The surface this antibody Fv covered was a helical face bordered by loops, mixing exposed hydrophobic side chains with polar and charged ones. It belonged to the molybdopterin synthase sulfur carrier subunit from Flavobacterium.

Target: MTIQIFGNLNDVVNKPFAVTYPVSVGAFKAILLQHFPELRSMSFQIAIDRQMNEDETLLLTENNEIALLPPFSGG

Starting design: VH: EVQLLESGGGLEQPGGSLRLSCVVSGFSVGEQVMNWVRQAPGKGLEWVAIISSSGGNTYHADSVKGRFTISRDDSKNTLFLQMNNLRAEDTAVYYCTTLMVSPDEGLGSFWGQGTLVTVSS VL: DIVMTQSPLSLPVSPGEPASISCRSTQSEPNEDINDIDWYLQKPGQSPQLLIYLAKLRASGVPDRFSGSGSGTYFTLKISRVEAEDFGVYYCVQREGVYQTFGQGTKLEIK

Backbone model:
Amino acid sequence: MTIQIFGNLNDVVNKPFAVTYPVSVGAFKAILLQHFPELRSMSFQIAIDRQMNEDETLLLTENNEIALLPPFSGG
Amino acid sequence: EVQLLESGGGLEQPGGSLRLSCVVSGFSVGEQVMNWVRQAPGKGLEWVAIISSSGGNTYHADSVKGRFTISRDDSKNTLFLQMNNLRAEDTAVYYCTTLMVSPDEGLGSFWGQGTLVTVSS
Amino acid sequence: DIVMTQSPLSLPVSPGEPASISCRSTQSEPNEDINDIDWYLQKPGQSPQLLIYLAKLRASGVPDRFSGSGSGTYFTLKISRVEAEDFGVYYCVQREGVYQTFGQGTKLEIK
Repeated sequence: MTIQIFGNLNDVVNKPFAVTYPVSVGAFKAILLQHFPELRSMSFQIAIDRQMNEDETLLLTENNEIALLPPFSGG
Repeated sequence: EVQLLESGGGLEQPGGSLRLSCVVSGFSVGEQVMNWVRQAPGKGLEWVAIISSSGGNTYHADSVKGRFTISRDDSKNTLFLQMNNLRAEDTAVYYCTTLMVSPDEGLGSFWGQGTLVTVSS
Repeated sequence: DIVMTQSPLSLPVSPGEPASISCRSTQSEPNEDINDIDWYLQKPGQSPQLLIYLAKLRASGVPDRFSGSGSGTYFTLKISRVEAEDFGVYYCVQREGVYQTFGQGTKLEIK
């Protein structure tokens, strides 16, 4: 399973990091912010299996395709 | 199971040095972001230092910058805090801690039991 | 520098009653969509334990009587019905970049 990083988020999320699956989206976001604290000053969204996700309770597994996206406004 | 075990605390004089250790098990110390947090007797919590996963970037609170150094040894699965030029206000219980995914798929915090550092003349 | 101010500093409450604790920051997160505020409980003689993260999400094993809310510079932890195991000192912490700033603590104690 790979995590795809788009746009300027690659300047920050530029190294592998450990996450144990399954994991809630909320916990995944918290872990991501721990590893990449610069994300606290950036806007980003999480897409799961090519759909935008706003449900922090959704469980992620190794079989999900996860993408981190900058905001659409030309970000 | 995840365990964190601090050691190396004790009594020191102002200007002295100590090195704290935190031996971890249940995960590799280099895979997680690790922190030191301290608590002076009868007082609240104060963040001291953080070391990133892989690459090992380090950052320290202003109150200890230049005197304390966080580090790790991946081969010993151990986190360290080198404490130099100790001051009375460094007297505290020192905890190592991290945030990780728990078995119920949520986020959990993991802390050691703490090690006491006393700095007095 | 960020300062986190908790209110009240001491909160006497009877078991079964609600409790509310607030935390005010001198600066919001740079990104207003990120509220990286955690709440911890430290029971007597124990290490701290995470209760709430990202202002509103319950940590692993935390019962649903605990809830967090707020944004910007003002955050609240609520306990809908205080239980015997809830007594101790509550801390908020704000993360900004790599830095972490704890509030001074609120002692929840038996009335």

Structures and effects on binding alike came from computation, not experiment. Binder residues carry H: for the heavy chain or L: for the light chain, numbered sequentially along each, and target residues have no prefix. Each round applied swaps to the template, the best design so far.

At the start, CDR-H3 reached from the P22–S24 loop across the helix to Q34, while CDR-H1 and CDR-H2 met H35. CDR-L2 and the neighbouring framework covered the beginning of that helix, and CDR-L1 and CDR-L3 surrounded R40.

In the first round, H:S102→A + L:R95→L + L:V98→P enhanced predicted affinity. In CDR-L3, L:R95 had rested against R40, putting like charges together, and leucine kept the contact without the charge. L:P98 lay against P37 as valine had, while neither residue at H:102 in CDR-H3 held a steady contact. Relief of repulsion was the likeliest explanation, although no swap was tested alone. All three entered the template.

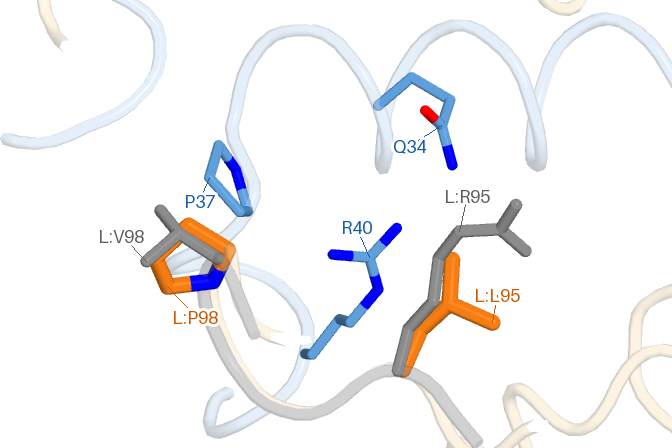
L:R95→L and L:V98→P near Q34, P37 and R40, with old side chains gray, new ones orange and target residues blue. In every panel, a dashed line is a polar contact in that particular model; the text counts only contacts that most of the models share.

What L:Y53→L + L:L57→K + L:E96→Y did to predicted binding was reduce it sharply. The framework residue L:Y53 had covered G26, A27 and A30 and hydrogen-bonded to the backbone of A27. L:L57 in CDR-L2 had leaned on G26 and E56, and L:E96 in CDR-L3 had only grazed R40. The variant could not be placed reliably, so its contacts were unknown. Small residues leave a flat helix surface suited to an aromatic ring, which made loss of the tyrosine a plausible cause. The template stood.

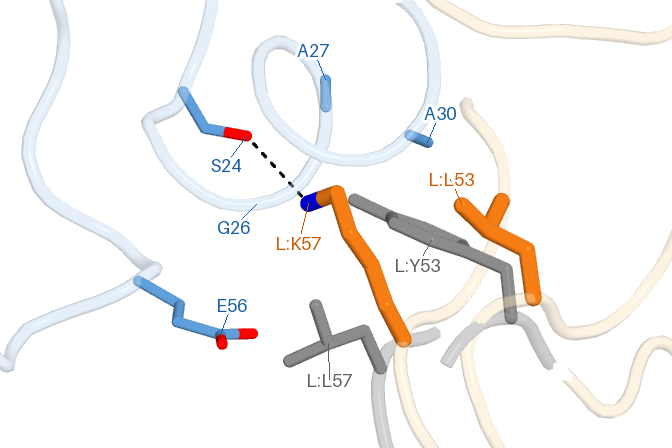
L:L57→K and L:Y53→L with S24, G26, A27, A30 and E56.

The next entry, H:E105→G, was a computed improvement on the template. This CDR-H3 glutamate had lain against P22, V23 and L59 while its backbone paired with that of S24. Glycine gave up the side-chain contacts, kept the pairing and added backbone hydrogen bonding to S24. Elsewhere, H:E31 lost contact with A18. The gain may have come from taking a carboxylate off a hydrophobic patch, or from letting the backbone settle more comfortably. The swap was carried forward.

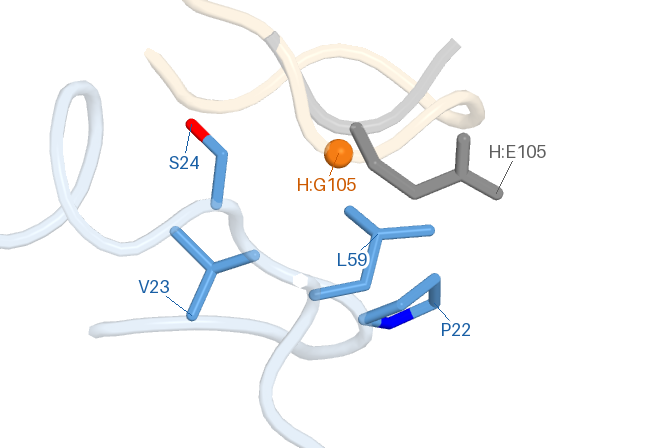
H:E105→G beside P22, V23, S24 and L59.

The thing to know about L:K56→R was that it left the modelled interaction about where it was. Both side chains formed a salt bridge from CDR-L2 to E56, suggesting that either positive group served. H:E31 regained A18 while L:L54 lost A30, and the template kept its lysine.

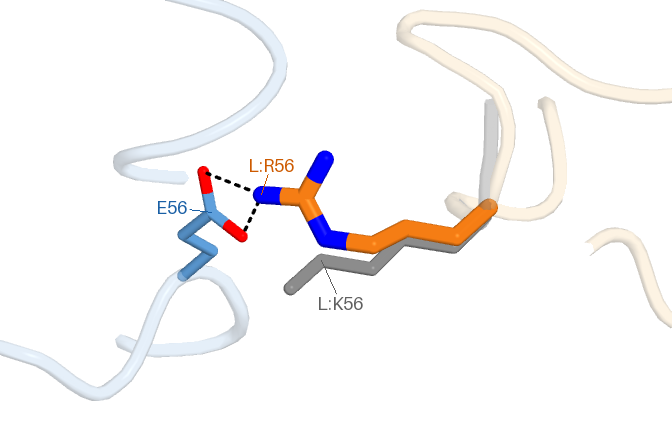
L:K56→R opposite target E56.

The H:G105→I + L:Y53→S + L:L95→F variant was predicted to be far less able to bind. Isoleucine lost the hydrogen bonding to S24, and serine merely brushed A30 where tyrosine had covered the start of the helix. Phenylalanine still met R40. H:V101 and H:P103 picked up T20, but H:V33 left Q34, H:L107 left A30, and the L:K56 salt bridge broke. Removing neighbouring anchors together probably shifted the whole interface, though the blame could not be divided. Nothing was kept.

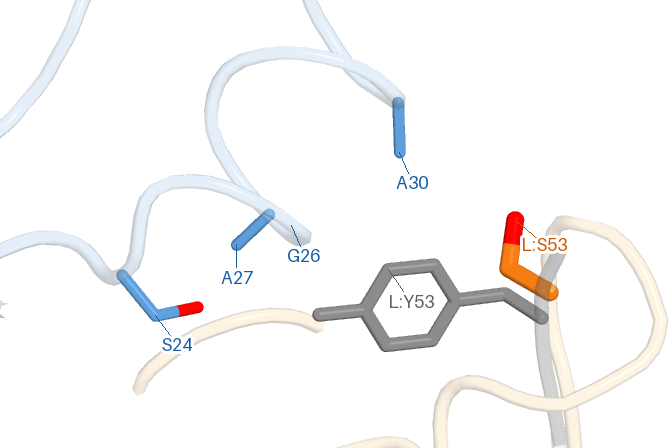
L:Y53→S with S24, G26, A27 and A30.

The L:P30→A swap was neutral for predicted affinity. Alanine sat against S41 just as proline had, so the ring seemed dispensable at this spot in CDR-L1. The template was unchanged.

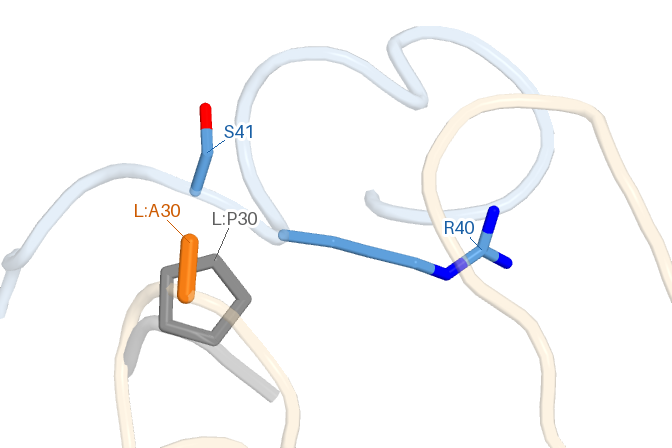
L:P30→A near R40 and S41.

What H:S54→G + H:P103→D + L:P30→A did to computed binding was essentially nothing. Glycine in CDR-H2 gave up serine's contact with K15, aspartate in CDR-H3 skimmed P22 as proline had, and alanine again met S41. H:G105 also lost its added hydrogen bond to S24, keeping the backbone pairing. These positions appeared tolerant, and none of the swaps was adopted.

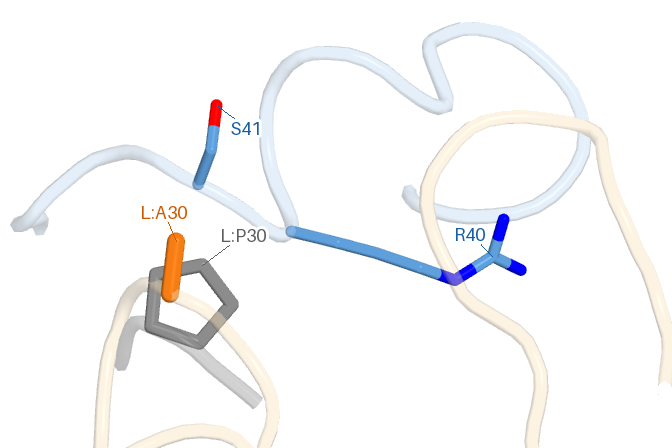
The L:P30→A swap of this round, with R40 and S41.

The entry for H:V33→N was a predicted regression from the template. In CDR-H1, valine had nestled against Q34 and H35. Asparagine replaced that packing with a hydrogen bond to the backbone of Q34. An amide must shed water to enter an interface, and the new bond apparently did not repay both that cost and the lost fit. Valine stayed.

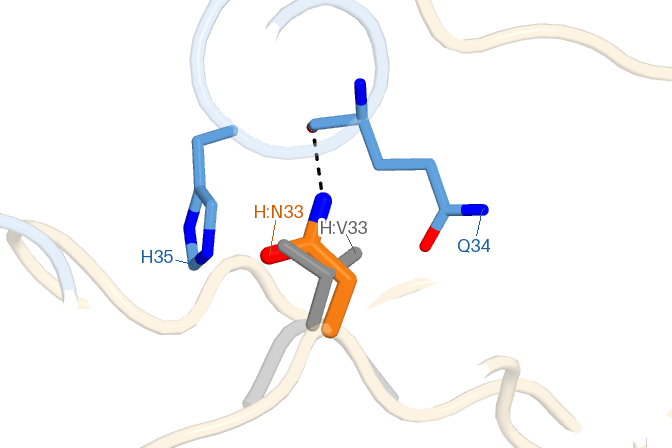
H:V33→N beside Q34 and H35.

The point about H:S54→N was that it left the predicted strength of the interaction alone. Serine's contact with K15 gave way to a hydrogen bond from asparagine to the backbone of P16, and H:G105 again lost its added bond to S24. Taken with the earlier glycine, this suggested that little depended on the side chain here. The template retained serine.

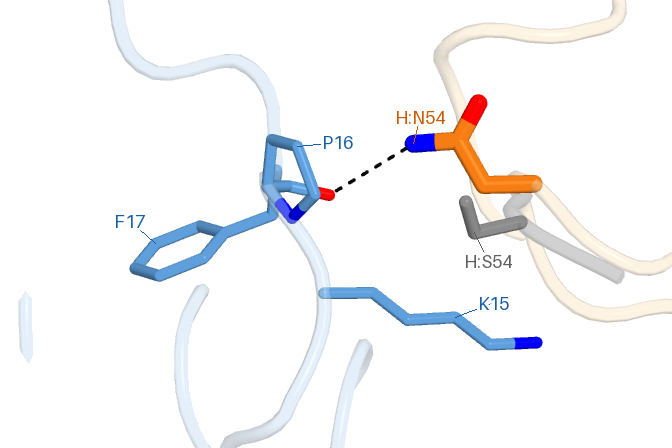
H:S54→N with K15, P16 and F17.

The L:Q100→N variant was expected to bind about as well as the template. Neither amide at this CDR-L3 position made lasting contact with the target, so shortening the side chain had little to disturb. H:E31 touched A18 again without evident benefit, and the swap was set aside.

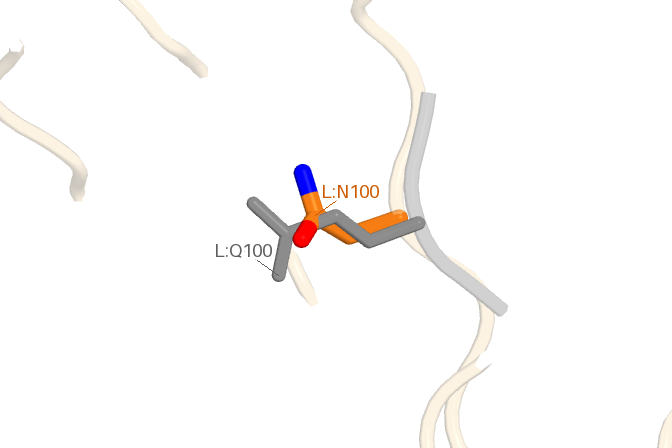
L:Q100→N, with no target residue close enough to be drawn.

The H:N35→G + H:G105→D + L:Y53→R round greatly reduced predicted affinity. H:N35 in CDR-H1 had made only glancing contact with Q34, whereas H:G105 and L:Y53 had held S24 and the start of the helix. No dependable bound arrangement emerged, so there were no new contacts to read. Aspartate presumably returned a charge to the hydrophobic patch, arginine may have been a poor substitute for the ring, and glycine could have loosened its loop. The template stood.

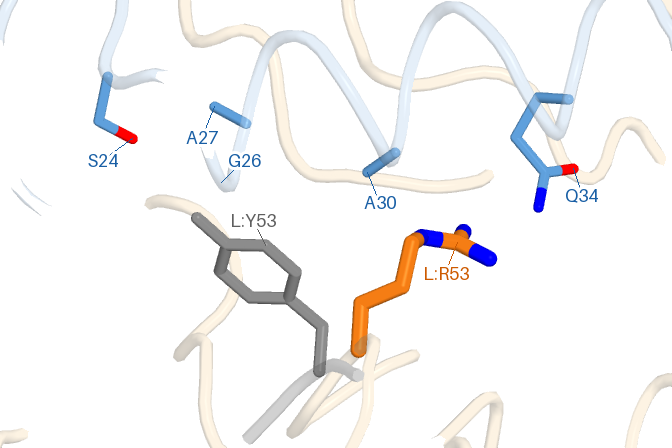
L:Y53→R with S24, G26, A27, A30 and Q34.

The effect of H:S53→P + L:L95→V + L:G97→T on modelled binding was to reduce it. Proline in CDR-H2 touched H35 but lacked serine's hydrogen bond, and the shorter valine hardly reached R40. Threonine replaced glycine's backbone bond to R40 with hydrogen bonds to R40 and the backbone of P37, and it also pressed against P37. Meanwhile L:P98 lost P37, and L:D36 lost its packing against R40. The new bonds seemed not to offset the looser fit, though no single swap could be blamed. None was retained.

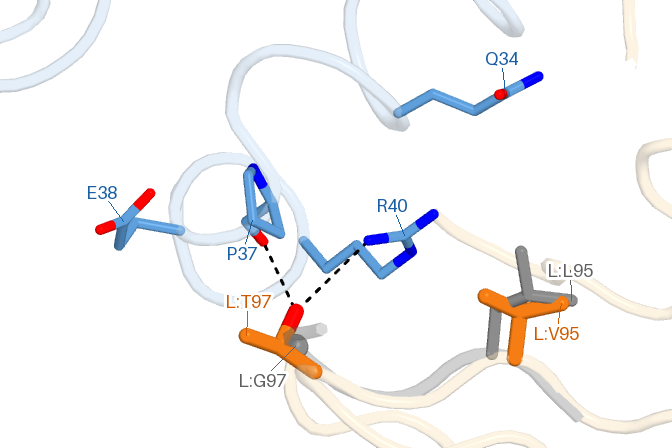
L:G97→T and L:L95→V with Q34, P37, E38 and R40.

The entry for L:P30→L showed essentially no computed change from the template. Leucine lost proline's contact with S41 and found no steady replacement, further evidence that this contact contributed little. Proline remained.

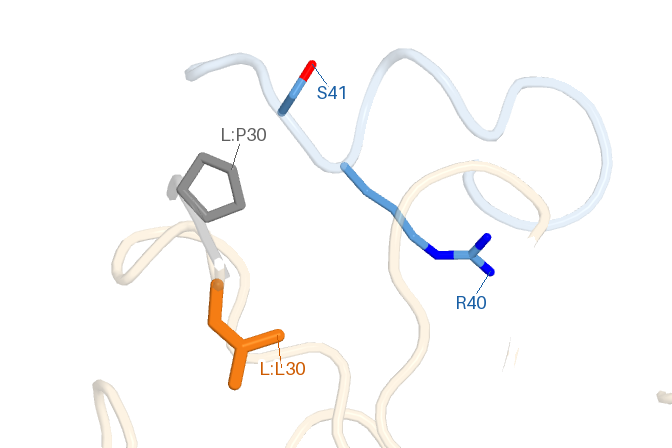
L:P30→L near R40 and S41.

The thing to note about L:E96→Q was that it left the predicted interaction much the same. Glutamate and glutamine both sat at the fringe of R40. Opposite charges might have looked useful here, but removing the negative one carried no evident cost. The template did not change.

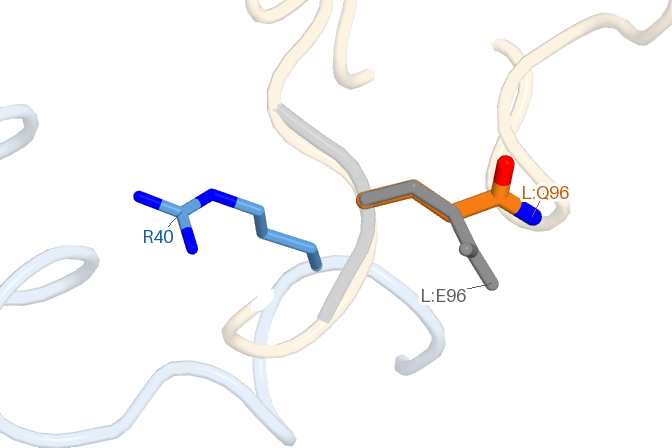
L:E96→Q beside R40.

The H:V101→N variant was predicted to leave the binder just as able to bind. Asparagine preserved this CDR-H3 valine's contacts with V23 and I31 and added hydrogen bonds to T20 and to the backbones of T20 and P22. H:E31 also regained A18. The extra bonds brought no clear gain, perhaps because they only replaced bonds to water. Valine was kept.

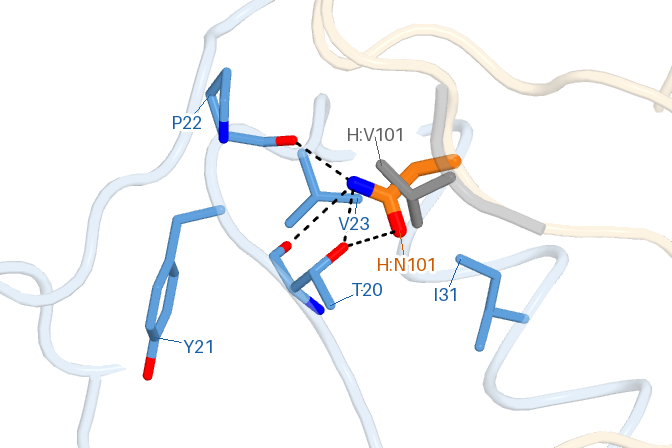
H:V101→N with T20, Y21, P22, V23 and I31.

The best design was therefore the template left by the third round, carrying H:S102→A + H:E105→G + L:R95→L + L:V98→P. It was predicted to bind far better than the starting design, and its interface was modelled with confidence.

Final design: VH: EVQLLESGGGLEQPGGSLRLSCVVSGFSVGEQVMNWVRQAPGKGLEWVAIISSSGGNTYHADSVKGRFTISRDDSKNTLFLQMNNLRAEDTAVYYCTTLMVAPDGGLGSFWGQGTLVTVSS VL: DIVMTQSPLSLPVSPGEPASISCRSTQSEPNEDINDIDWYLQKPGQSPQLLIYLAKLRASGVPDRFSGSGSGTYFTLKISRVEAEDFGVYYCVQLEGPYQTFGQGTKLEIK

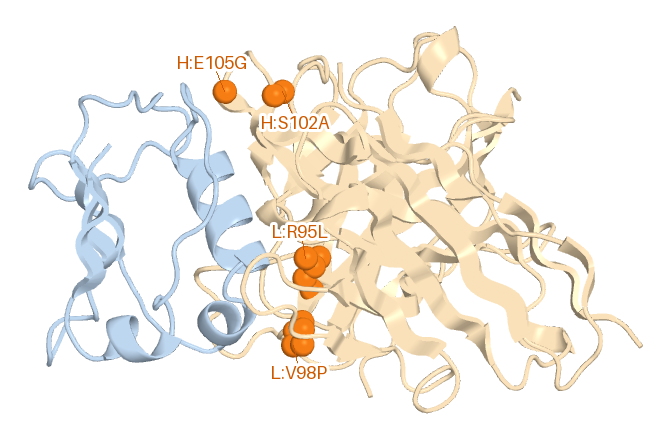
The whole final complex, with the target pale blue, the binder pale orange and side chains that differ from the start as orange spheres.

The predictions favored glycine at H:105, paired with the backbone of S24, and a compact nonpolar valine at H:33 against Q34 and H35. Single swaps supported both choices. On the less direct evidence of combined swaps, they favored tyrosine at L:53 over G26, A27 and A30, since every round that replaced it fared far worse. Around R40 they favored an uncharged leucine at L:95, alongside glycine at L:97 and the salt bridge from L:D36, which was never varied. Lysine or arginine served at L:56, and H:54, H:101, L:30, L:96 and L:100 tolerated the replacements tried.

The things to avoid, by these predictions, were a positive charge crowding R40, an acidic or bulky side chain at H:105, loss of the L:53 ring, and giving up close packing for extra hydrogen bonds.